Changing a Nanobody Against a LuxR-Type Regulator, One Step at a Time

The target is a LuxR C-terminal-related transcriptional regulator from unclassified Streptomyces, and the sequence shown may be only one domain of it.

Target sequence: MTSQTTALMTDRARVIIEHLARGDLRKETARILGIAESSLYREIATTCRKLDIPVRTAAAVNTALSKQLITLPPGEPVDLTKAQIDVLRLIAAGRGTSEIAAMYGIAPDTVRYHVGRIRKALGARHRAHAVALGWQRGILGPSEKPPSSSAPAAPPAG

The binder is a nanobody, numbered sequentially along the chain shown, as is the target.

Starting nanobody: QVQLVESGGGLVQAGGSLRLSCAASGSTVSFNYMGWYRQAPGKERELVAAILAVGGSTYYADSVKGRFTISRDNAKNTVYLQMNSLKPEDTAVYYCAARDSSTGRLYWGQGTQVTVSS

Predicted complex (target, then binder):
Amino acid sequence: MTSQTTALMTDRARVIIEHLARGDLRKETARILGIAESSLYREIATTCRKLDIPVRTAAAVNTALSKQLITLPPGEPVDLTKAQIDVLRLIAAGRGTSEIAAMYGIAPDTVRYHVGRIRKALGARHRAHAVALGWQRGILGPSEKPPSSSAPAAPPAG
Amino acid sequence: QVQLVESGGGLVQAGGSLRLSCAASGSTVSFNYMGWYRQAPGKERELVAAILAVGGSTYYADSVKGRFTISRDNAKNTVYLQMNSLKPEDTAVYYCAARDSSTGRLYWGQGTQVTVSS
């Protein structure tokens, strides 16, 4: 960990993001840290705004890993379909269910179903945890340019 | 299309060393994840060591910690496994794995035999 990278994120925000990356729920993390869930959310929102990323825990985890503000060891490979990889990359970029649904021309409940399948395949407790697990398996990785998702391929039927 | 080619396997006496290499052929493809697996006869394939592009984070199986070192050369799209203080229990076919950063597709090599005689 370098002292230069800590200027982008407070120590409290980093600890919150580490907990989320390890799979702790927001309420579990707040309890462990002895703070209200609203304070946890406020720390994340402030951090996301400072980093100029969407205010979502998945985006915060993605960016913290990309900038090496937190680190995780590699894990066992997990096979995801091309469509699942594309959706996970959108979640990491901070796209919400309604945005993903609009991009694919499908119902939001269908997006939630596919996100559930991704989470099951990775063993993820929530979306931010799925992003962290994706980094540990190289499904996600560093970007040399500001985030700009390619339009994803249409998801497979089902 | 990506091809992974392992080299450096062979026969070595216990206590000896080998250096495995795995070169990715053919393109500007980068890898977020590169790793080494091994499979002994009658056993399941196991992860031996892995390295991430981000921060150079590494993993080692407990059975090889302190004896094996994974490293990568991004300019050559090559991953290495330096294997020291080899034991007969390290005898296996060693496989390289790499995940394409762009597509997320996982590639496997054909394997290279390592045999450690006592």
């Amino acid at each position: 960990m370098t002292s230069q990278t800590t200027a982008l994120m407070t120590d409290r925000a980093r600890v919150i993001i580490e907990h989320l990356a390890r799979g702790d729920l927001r309420k579990e993390t707040a309890r462990i840290l002895g703070i209200a869930e609203s304070s946890l959310y406020r720390e994340i929102a402030t951090t996301c705004r400072k980093l100029d990323i969407p205010v979502r825990t998945a985006a915060a985890v993605n960016t913290a890993l990309s900038k090496q503000l937190i680190t995780l060891p590699p894990g066992e490979p997990v096979d995801l379909t091309k469509a699942q990889i594309d959706v996970l990359r959108l979640i990491a970029a901070g796209r919400g269910t309604s945005e993903i649904a609009a991009m694919y021309g499908i119902a939001p409940d269908t997006v939630r179903y596919h996100v559930g399948r991704i989470r099951k395949a990775l063993g993820a407790r929530h979306r931010a945890h799925a992003v962290a697990l994706g980094w540990q398996r190289g499904i996600l990785g560093p970007s040399e340019k500001p985030p700009s998702s390619s339009a994803p391929a249409a998801p497979p039927a089902g | 299309q990506v091809q992974l080619v392992e080299s450096g396997g062979g026969l070595v006496q216990a206590g000896g060393s080998l250096r495995l290499s795995c070169a990715a052929s053919g393109s500007t493809v980068s890898f977020n994840y590169m790793g080494w697996y091994r499979q002994a006869p009658g056993k399941e394939r196991e992860l031996v060591a892995a390295i991430l592009a981000v921060g150079g984070s590494t993993y080692y199986a407990d059975s090889v910690k302190g004896r094996f070192t994974i490293s990568r050369d991004n300019a050559k799209n090559t991953v290495y496994l330096q294997m020291n203080s080899l034991k007969p229990e390290d005898t296996a076919v060693y496989y390289c794995a790499a995940r394409d950063s762009s597509t997320g597709r996982l590639y496997w090599g054909q394997g290279t035999q390592v045999t450690v005689s006592s």

The structures and the direction of every binding change described here were computed, and no measurement has confirmed them.

What S57R produces, where the target is concerned, is weaker predicted binding. Residue 57 lies in CDR2 of the nanobody, where Ser57 only grazes Thr71, Leu72 and Pro74 of the target. In the model, Arg57 does much more: its side chain hydrogen-bonds to Thr71, both backbone and side chain, and lies against Thr71, Leu72 and Pro73. The added contacts therefore do not explain the loss. One possible reason is that a long, charged side chain pays a price for settling on a loop with no opposite charge among the residues it touches. The starting nanobody remains the working design.

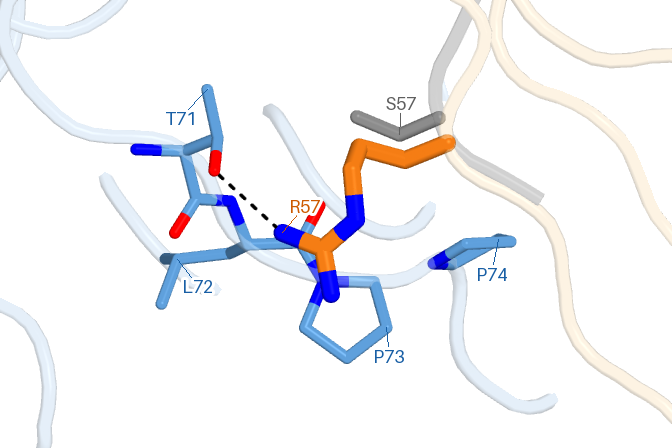
The S57R mutation beside target residues Thr71, Leu72, Pro73 and Pro74, with the old side chain in gray, the new one in orange and the target's residues in blue. In every panel, a dashed line is a polar contact in that particular model; some don't hold up in repeat predictions, and the text doesn't count them.

The N32I + Y59I substitution greatly reduces predicted affinity for the target. In the working design, Asn32 of CDR1 uses its side chain to hydrogen-bond to the backbone of target residues Gly138 and Leu140, and it also rests on Gly138 and Gly141. Tyr59, in CDR2, lies against Pro74 of the target. The model cannot place this variant reliably, so there are no new contacts to compare. Isoleucine has no polar group in its side chain and cannot replace the hydrogen bonds of Asn32, which may account for much of the damage, but the pair alone cannot show which mutation is responsible. The working design is unchanged.

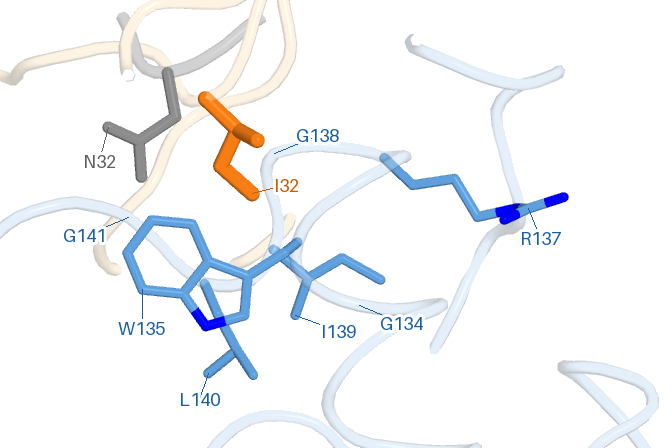
The N32I mutation, laid onto the earlier design's pose, near target residues Gly134, Trp135, Arg137, Gly138, Ile139, Leu140 and Gly141.

Bottom line on S57T + Y59I: improved binding, according to the prediction. Both mutations are in CDR2. Thr57 hydrogen-bonds through its side chain to the backbone of the target's Leu72 and packs against that residue, where Ser57 made only glancing contact. Ile59 keeps the contact that Tyr59 had with Pro74, as one apolar surface against another. Elsewhere, the nanobody's Leu47 gives up its contact with Glu76 of the target. The gain belongs to the pair, since neither mutation is tested alone here. It does show that Ile59 can be tolerated beside Thr57, which shifts suspicion for the previous loss toward N32I. This variant becomes the working design.

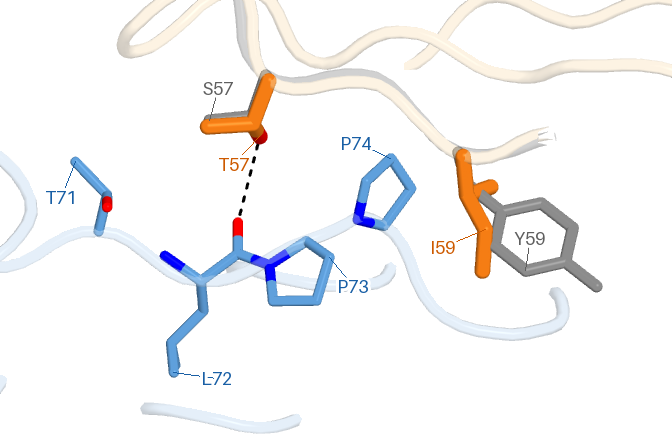
The S57T and Y59I mutations near target residues Thr71, Leu72, Pro73 and Pro74.

The S102P change seems to do nothing to predicted binding. Ser102 is in CDR3. Its backbone hydrogen-bonds to the target's Arg89, and its side chain lies against Lys145. Pro102 keeps the backbone hydrogen bond and loses the contact with Lys145. The likely inference is that the touch on Lys145 contributes little. The working design stays as it was, with Ser102.

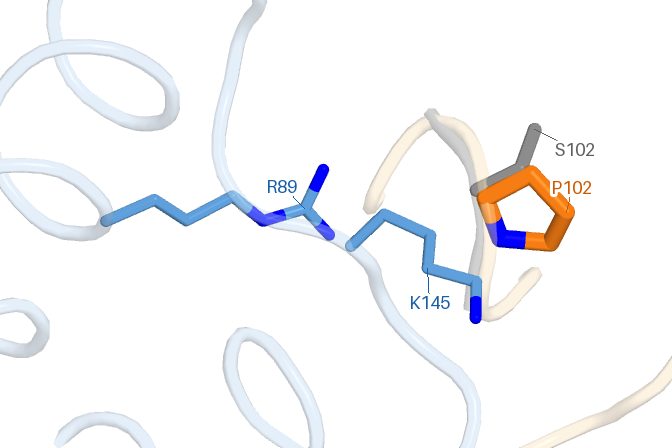
The S102P mutation near target residues Arg89 and Lys145.

What S30Q produces, where the target is concerned, is essentially unaltered predicted binding. Ser30, in CDR1, just reaches Ser143 of the target, and the longer Gln30 settles into no lasting contact at all. Ser102 of the nanobody also loses its contact with Lys145 in this model. A polar side chain exchanged for another polar one at the rim of the interface probably has little to gain or lose. Ser30 is kept.

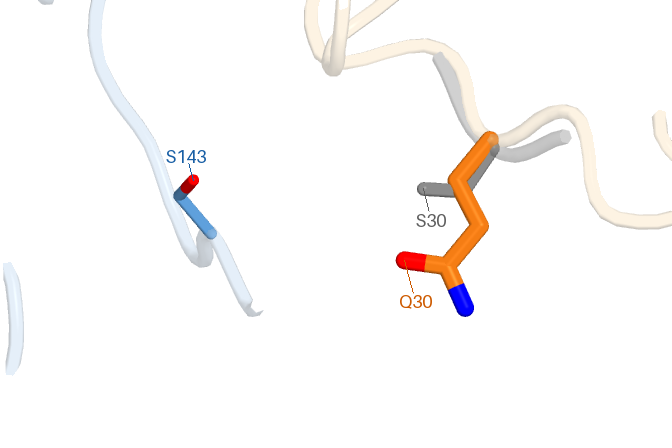
The S30Q mutation near target residue Ser143.

The L52G substitution sharply reduces predicted affinity for the target. Leu52 is in CDR2, and its side chain packs against Pro74 and Gln136 of the target. Glycine has no side chain to fill that space, and the model finds no dependable pose for the variant. Losing the apolar bulk is the plausible cause. The working design keeps Leu52.

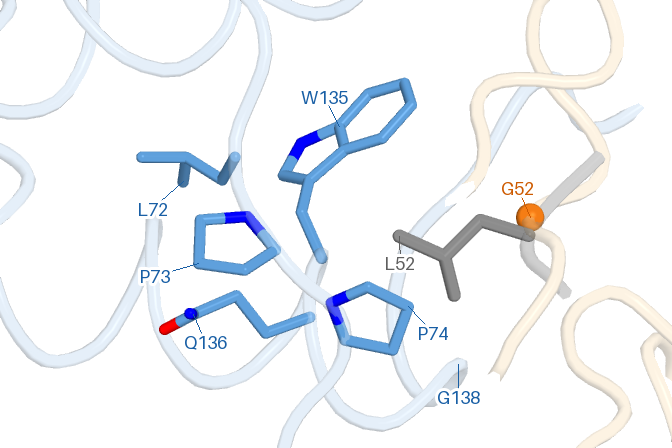
The L52G mutation near target residues Leu72, Pro73, Pro74, Trp135, Gln136 and Gly138.

Bottom line on L52V: much poorer binding, again as a prediction. The starting point is the same Leu52, in contact with Pro74 and Gln136 of the target. Valine is also apolar but is one carbon shorter, and once more the model has no trustworthy placement to offer. If the prediction holds, being apolar is not enough at this position, and the side chain must also be large enough. Leu52 stays in the working design.

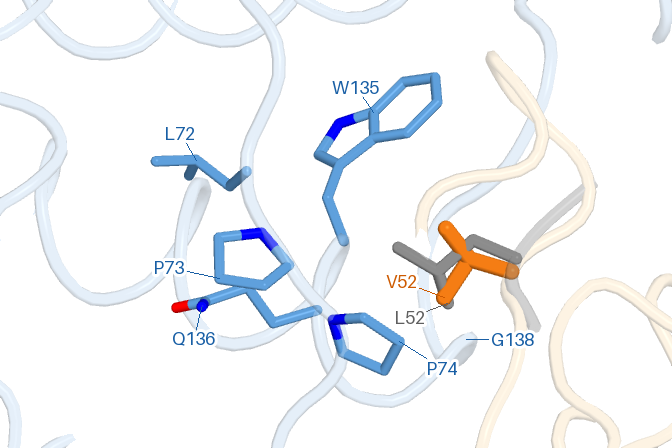
The L52V mutation near target residues Leu72, Pro73, Pro74, Trp135, Gln136 and Gly138.

The S101G change seems to help, by prediction. Ser101, in CDR3, hydrogen-bonds through its backbone to the target's Arg89, while its side chain hydrogen-bonds to the backbone of Ser143 and packs against that residue. Gly101 keeps only the backbone bond to Arg89. Ser102 loses its contact with Lys145 as well. On paper this variant has fewer contacts than its parent, so the contacts do not explain the improvement. They do suggest that the backbone bond to Arg89 is the part of this position worth keeping. The variant with Gly101 becomes the working design.

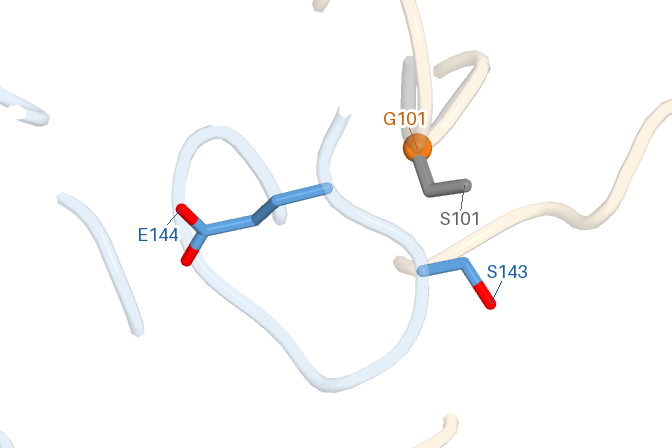
The S101G mutation near target residues Ser143 and Glu144.

What T57S produces, where the target is concerned, is predicted binding that hardly differs. This mutation restores the serine that the starting nanobody had at position 57 in CDR2, now in a changed background. Thr57 hydrogen-bonds through its side chain to the backbone of Leu72 on the target, and Ser57 makes the same bond. The two residues share a hydroxyl and differ by one methyl group, so that methyl appears to matter little here. The working design keeps Thr57.

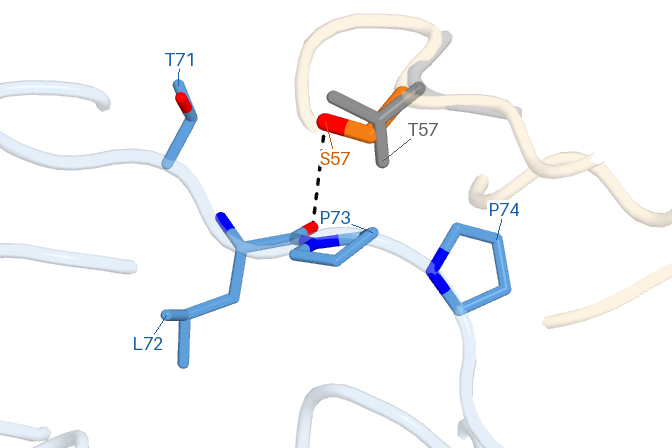
The T57S mutation near target residues Thr71, Leu72, Pro73 and Pro74.

The L52F substitution strongly reduces predicted affinity for the target. Leu52 of CDR2 still packs against the target's Pro74 and Gln136 in the working design, and phenylalanine offers a larger, aromatic side chain in its place. No reliable pose emerges. Since the shorter valine also fares badly, the space around this side chain may be closely matched to leucine, with too little room for a ring. Leu52 remains.

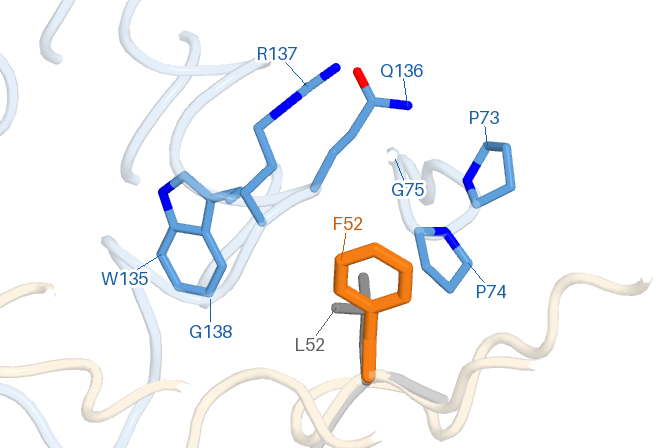
The L52F mutation, laid onto the earlier design's pose, near target residues Pro73, Pro74, Gly75, Trp135, Gln136, Arg137 and Gly138.

Bottom line on G104N: poorer binding is predicted. Gly104, in CDR3, makes only slight contact with Ile85 and Arg89 of the target, whereas Asn104 packs against Ile85 and Ile139. Other contacts appear too: Thr57 rests on Thr71 and Leu72, and the nanobody's Arg99 forms a salt bridge with Asp79. Against these, Tyr33 loses its side-chain hydrogen bond to the backbone of Gly75, and Ser102 loses its backbone bond to Arg89. A polar asparagine pressed against two isoleucines is a poor match, which may be part of the cost. The working design keeps Gly104.

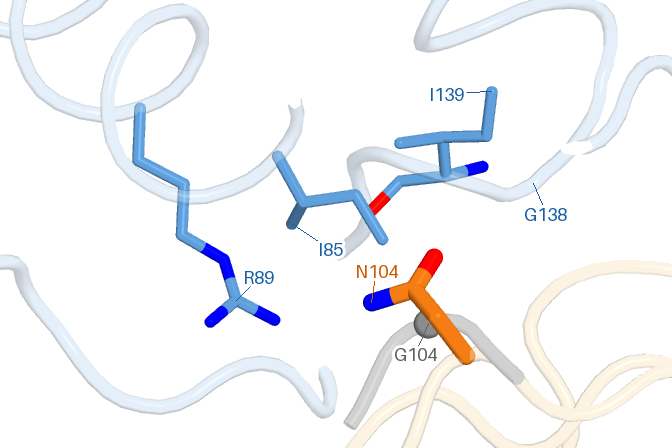
The G104N mutation near target residues Ile85, Arg89, Gly138 and Ile139.

The T58L + L106V change seems to hurt badly, as far as the prediction goes. Thr58, in CDR2, only skims Pro73 and Pro74 of the target. Leu106, in CDR3, packs against Pro77. The variant has no dependable pose, so its contacts cannot be read. Valine offers less apolar surface to Pro77 than leucine does, which might contribute, but the two mutations were made together and the blame cannot be divided. Both original residues stay.

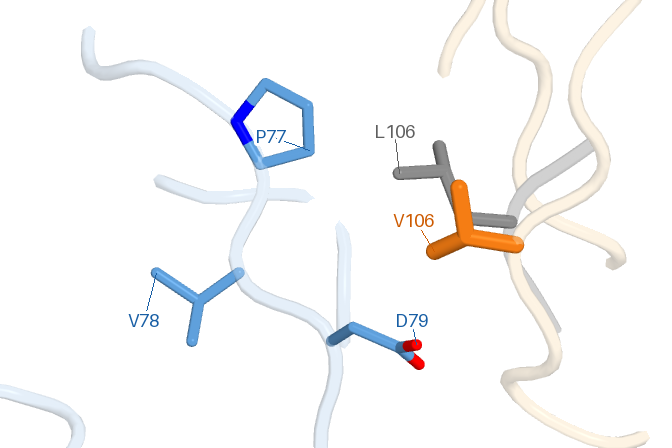
The L106V mutation near target residues Pro77, Val78 and Asp79.

What T57G produces, where the target is concerned, is far weaker predicted binding. Thr57 hydrogen-bonds to the backbone of the target's Leu72, and Gly57, without a side chain, loses that bond and merely grazes Pro74. Two contacts gained elsewhere, Val54 on Pro142 and a salt bridge from Arg99 to Asp79, do not make up for it. Set beside the neutral exchange of threonine for serine, this suggests that a small hydroxyl-bearing side chain is useful here. The working design still carries Thr57.

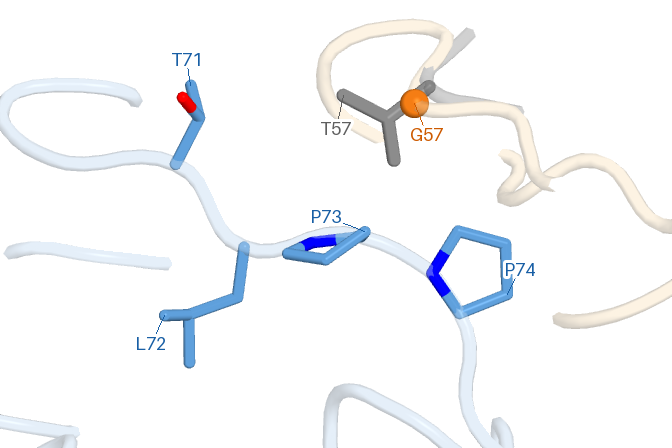
The T57G mutation near target residues Thr71, Leu72, Pro73 and Pro74.

The L52E + I59Y substitution greatly reduces predicted affinity for the target. Both positions are in CDR2, and I59Y brings back the starting nanobody's tyrosine. Leu52 packs against Pro74 and Gln136 of the target, and Ile59 against Pro74. The model does not settle on a pose for the variant. A negative charge where leucine made apolar contact with proline is the likelier culprit, since every other replacement of Leu52 also fares badly and the starting design accommodated Tyr59. Still, the pair does not prove it. The working design is unchanged.

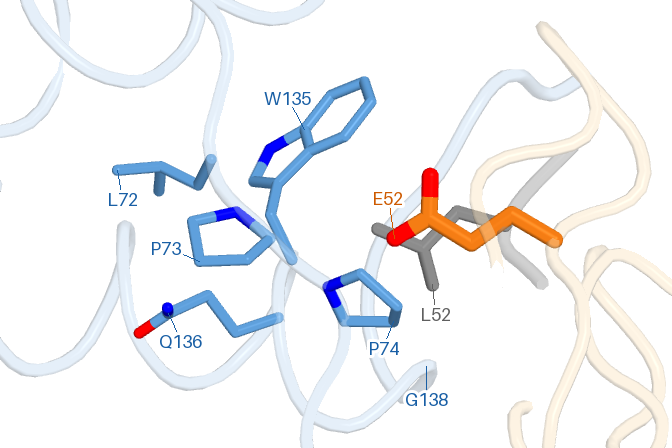
The L52E mutation near target residues Leu72, Pro73, Pro74, Trp135, Gln136 and Gly138.

Bottom line on I59G: improved binding, by prediction. Ile59 packs against the target's Pro74, and Gly59 scarcely reaches it. Thr57 also loses its hydrogen bond to the backbone of Leu72, while the framework residue Trp108 gains a contact with Pro77. That new contact may help, but the listed changes do not clearly account for the gain. They also caution against resting the whole case for Thr57 on one hydrogen bond. The variant with Gly59 becomes the working design.

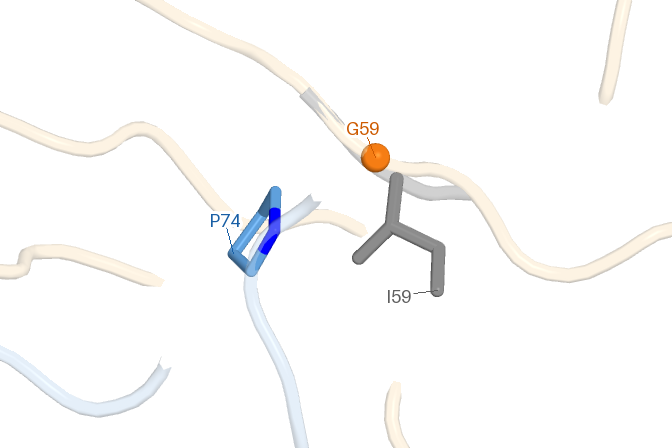
The I59G mutation near target residue Pro74.

This last variant is the best design overall, and its binding is predicted to be far stronger than that of the starting nanobody. It differs from the start by S57T, Y59G and S101G.

Best design: QVQLVESGGGLVQAGGSLRLSCAASGSTVSFNYMGWYRQAPGKERELVAAILAVGGTTGYADSVKGRFTISRDNAKNTVYLQMNSLKPEDTAVYYCAARDGSTGRLYWGQGTQVTVSS

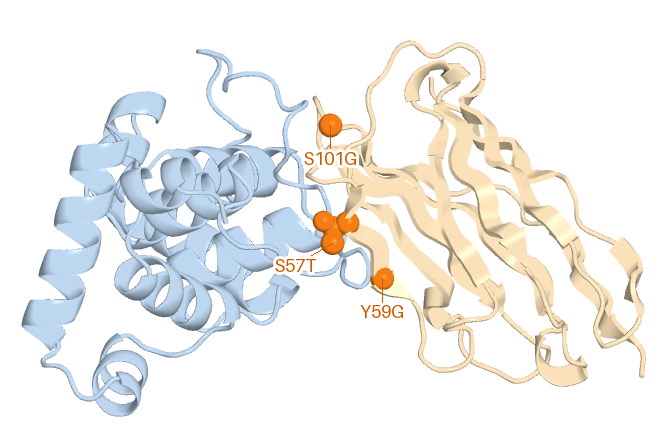
The whole complex, with the target in pale blue, the nanobody in pale orange and the side chains that differ from the starting design shown as orange spheres.

The predictions favor a binder that meets this target's loops with a few well-fitted side chains. Position 52 is the clearest case: leucine sits against Pro74 and Gln136, and glycine, valine and phenylalanine are all predicted to be much worse, as is glutamate in a paired variant. Position 57 favors a small hydroxyl residue, threonine or serine, over glycine or a bulky, charged arginine. Position 59 does not need a large side chain, and glycine is preferred to isoleucine in the later background. In CDR3, glycine is favored at 101, where the backbone still bonds to Arg89, and at 104, where asparagine is predicted to cost affinity. Positions 30 and 102 tolerate the changes tried. Asn32, which bonds to the backbone around Gly138, and Leu106, which lies on Pro77, are best left alone, although both were changed only alongside another mutation. What to avoid, above all, is altering the size or polarity of Leu52, and judging a mutation by the number of contacts it adds.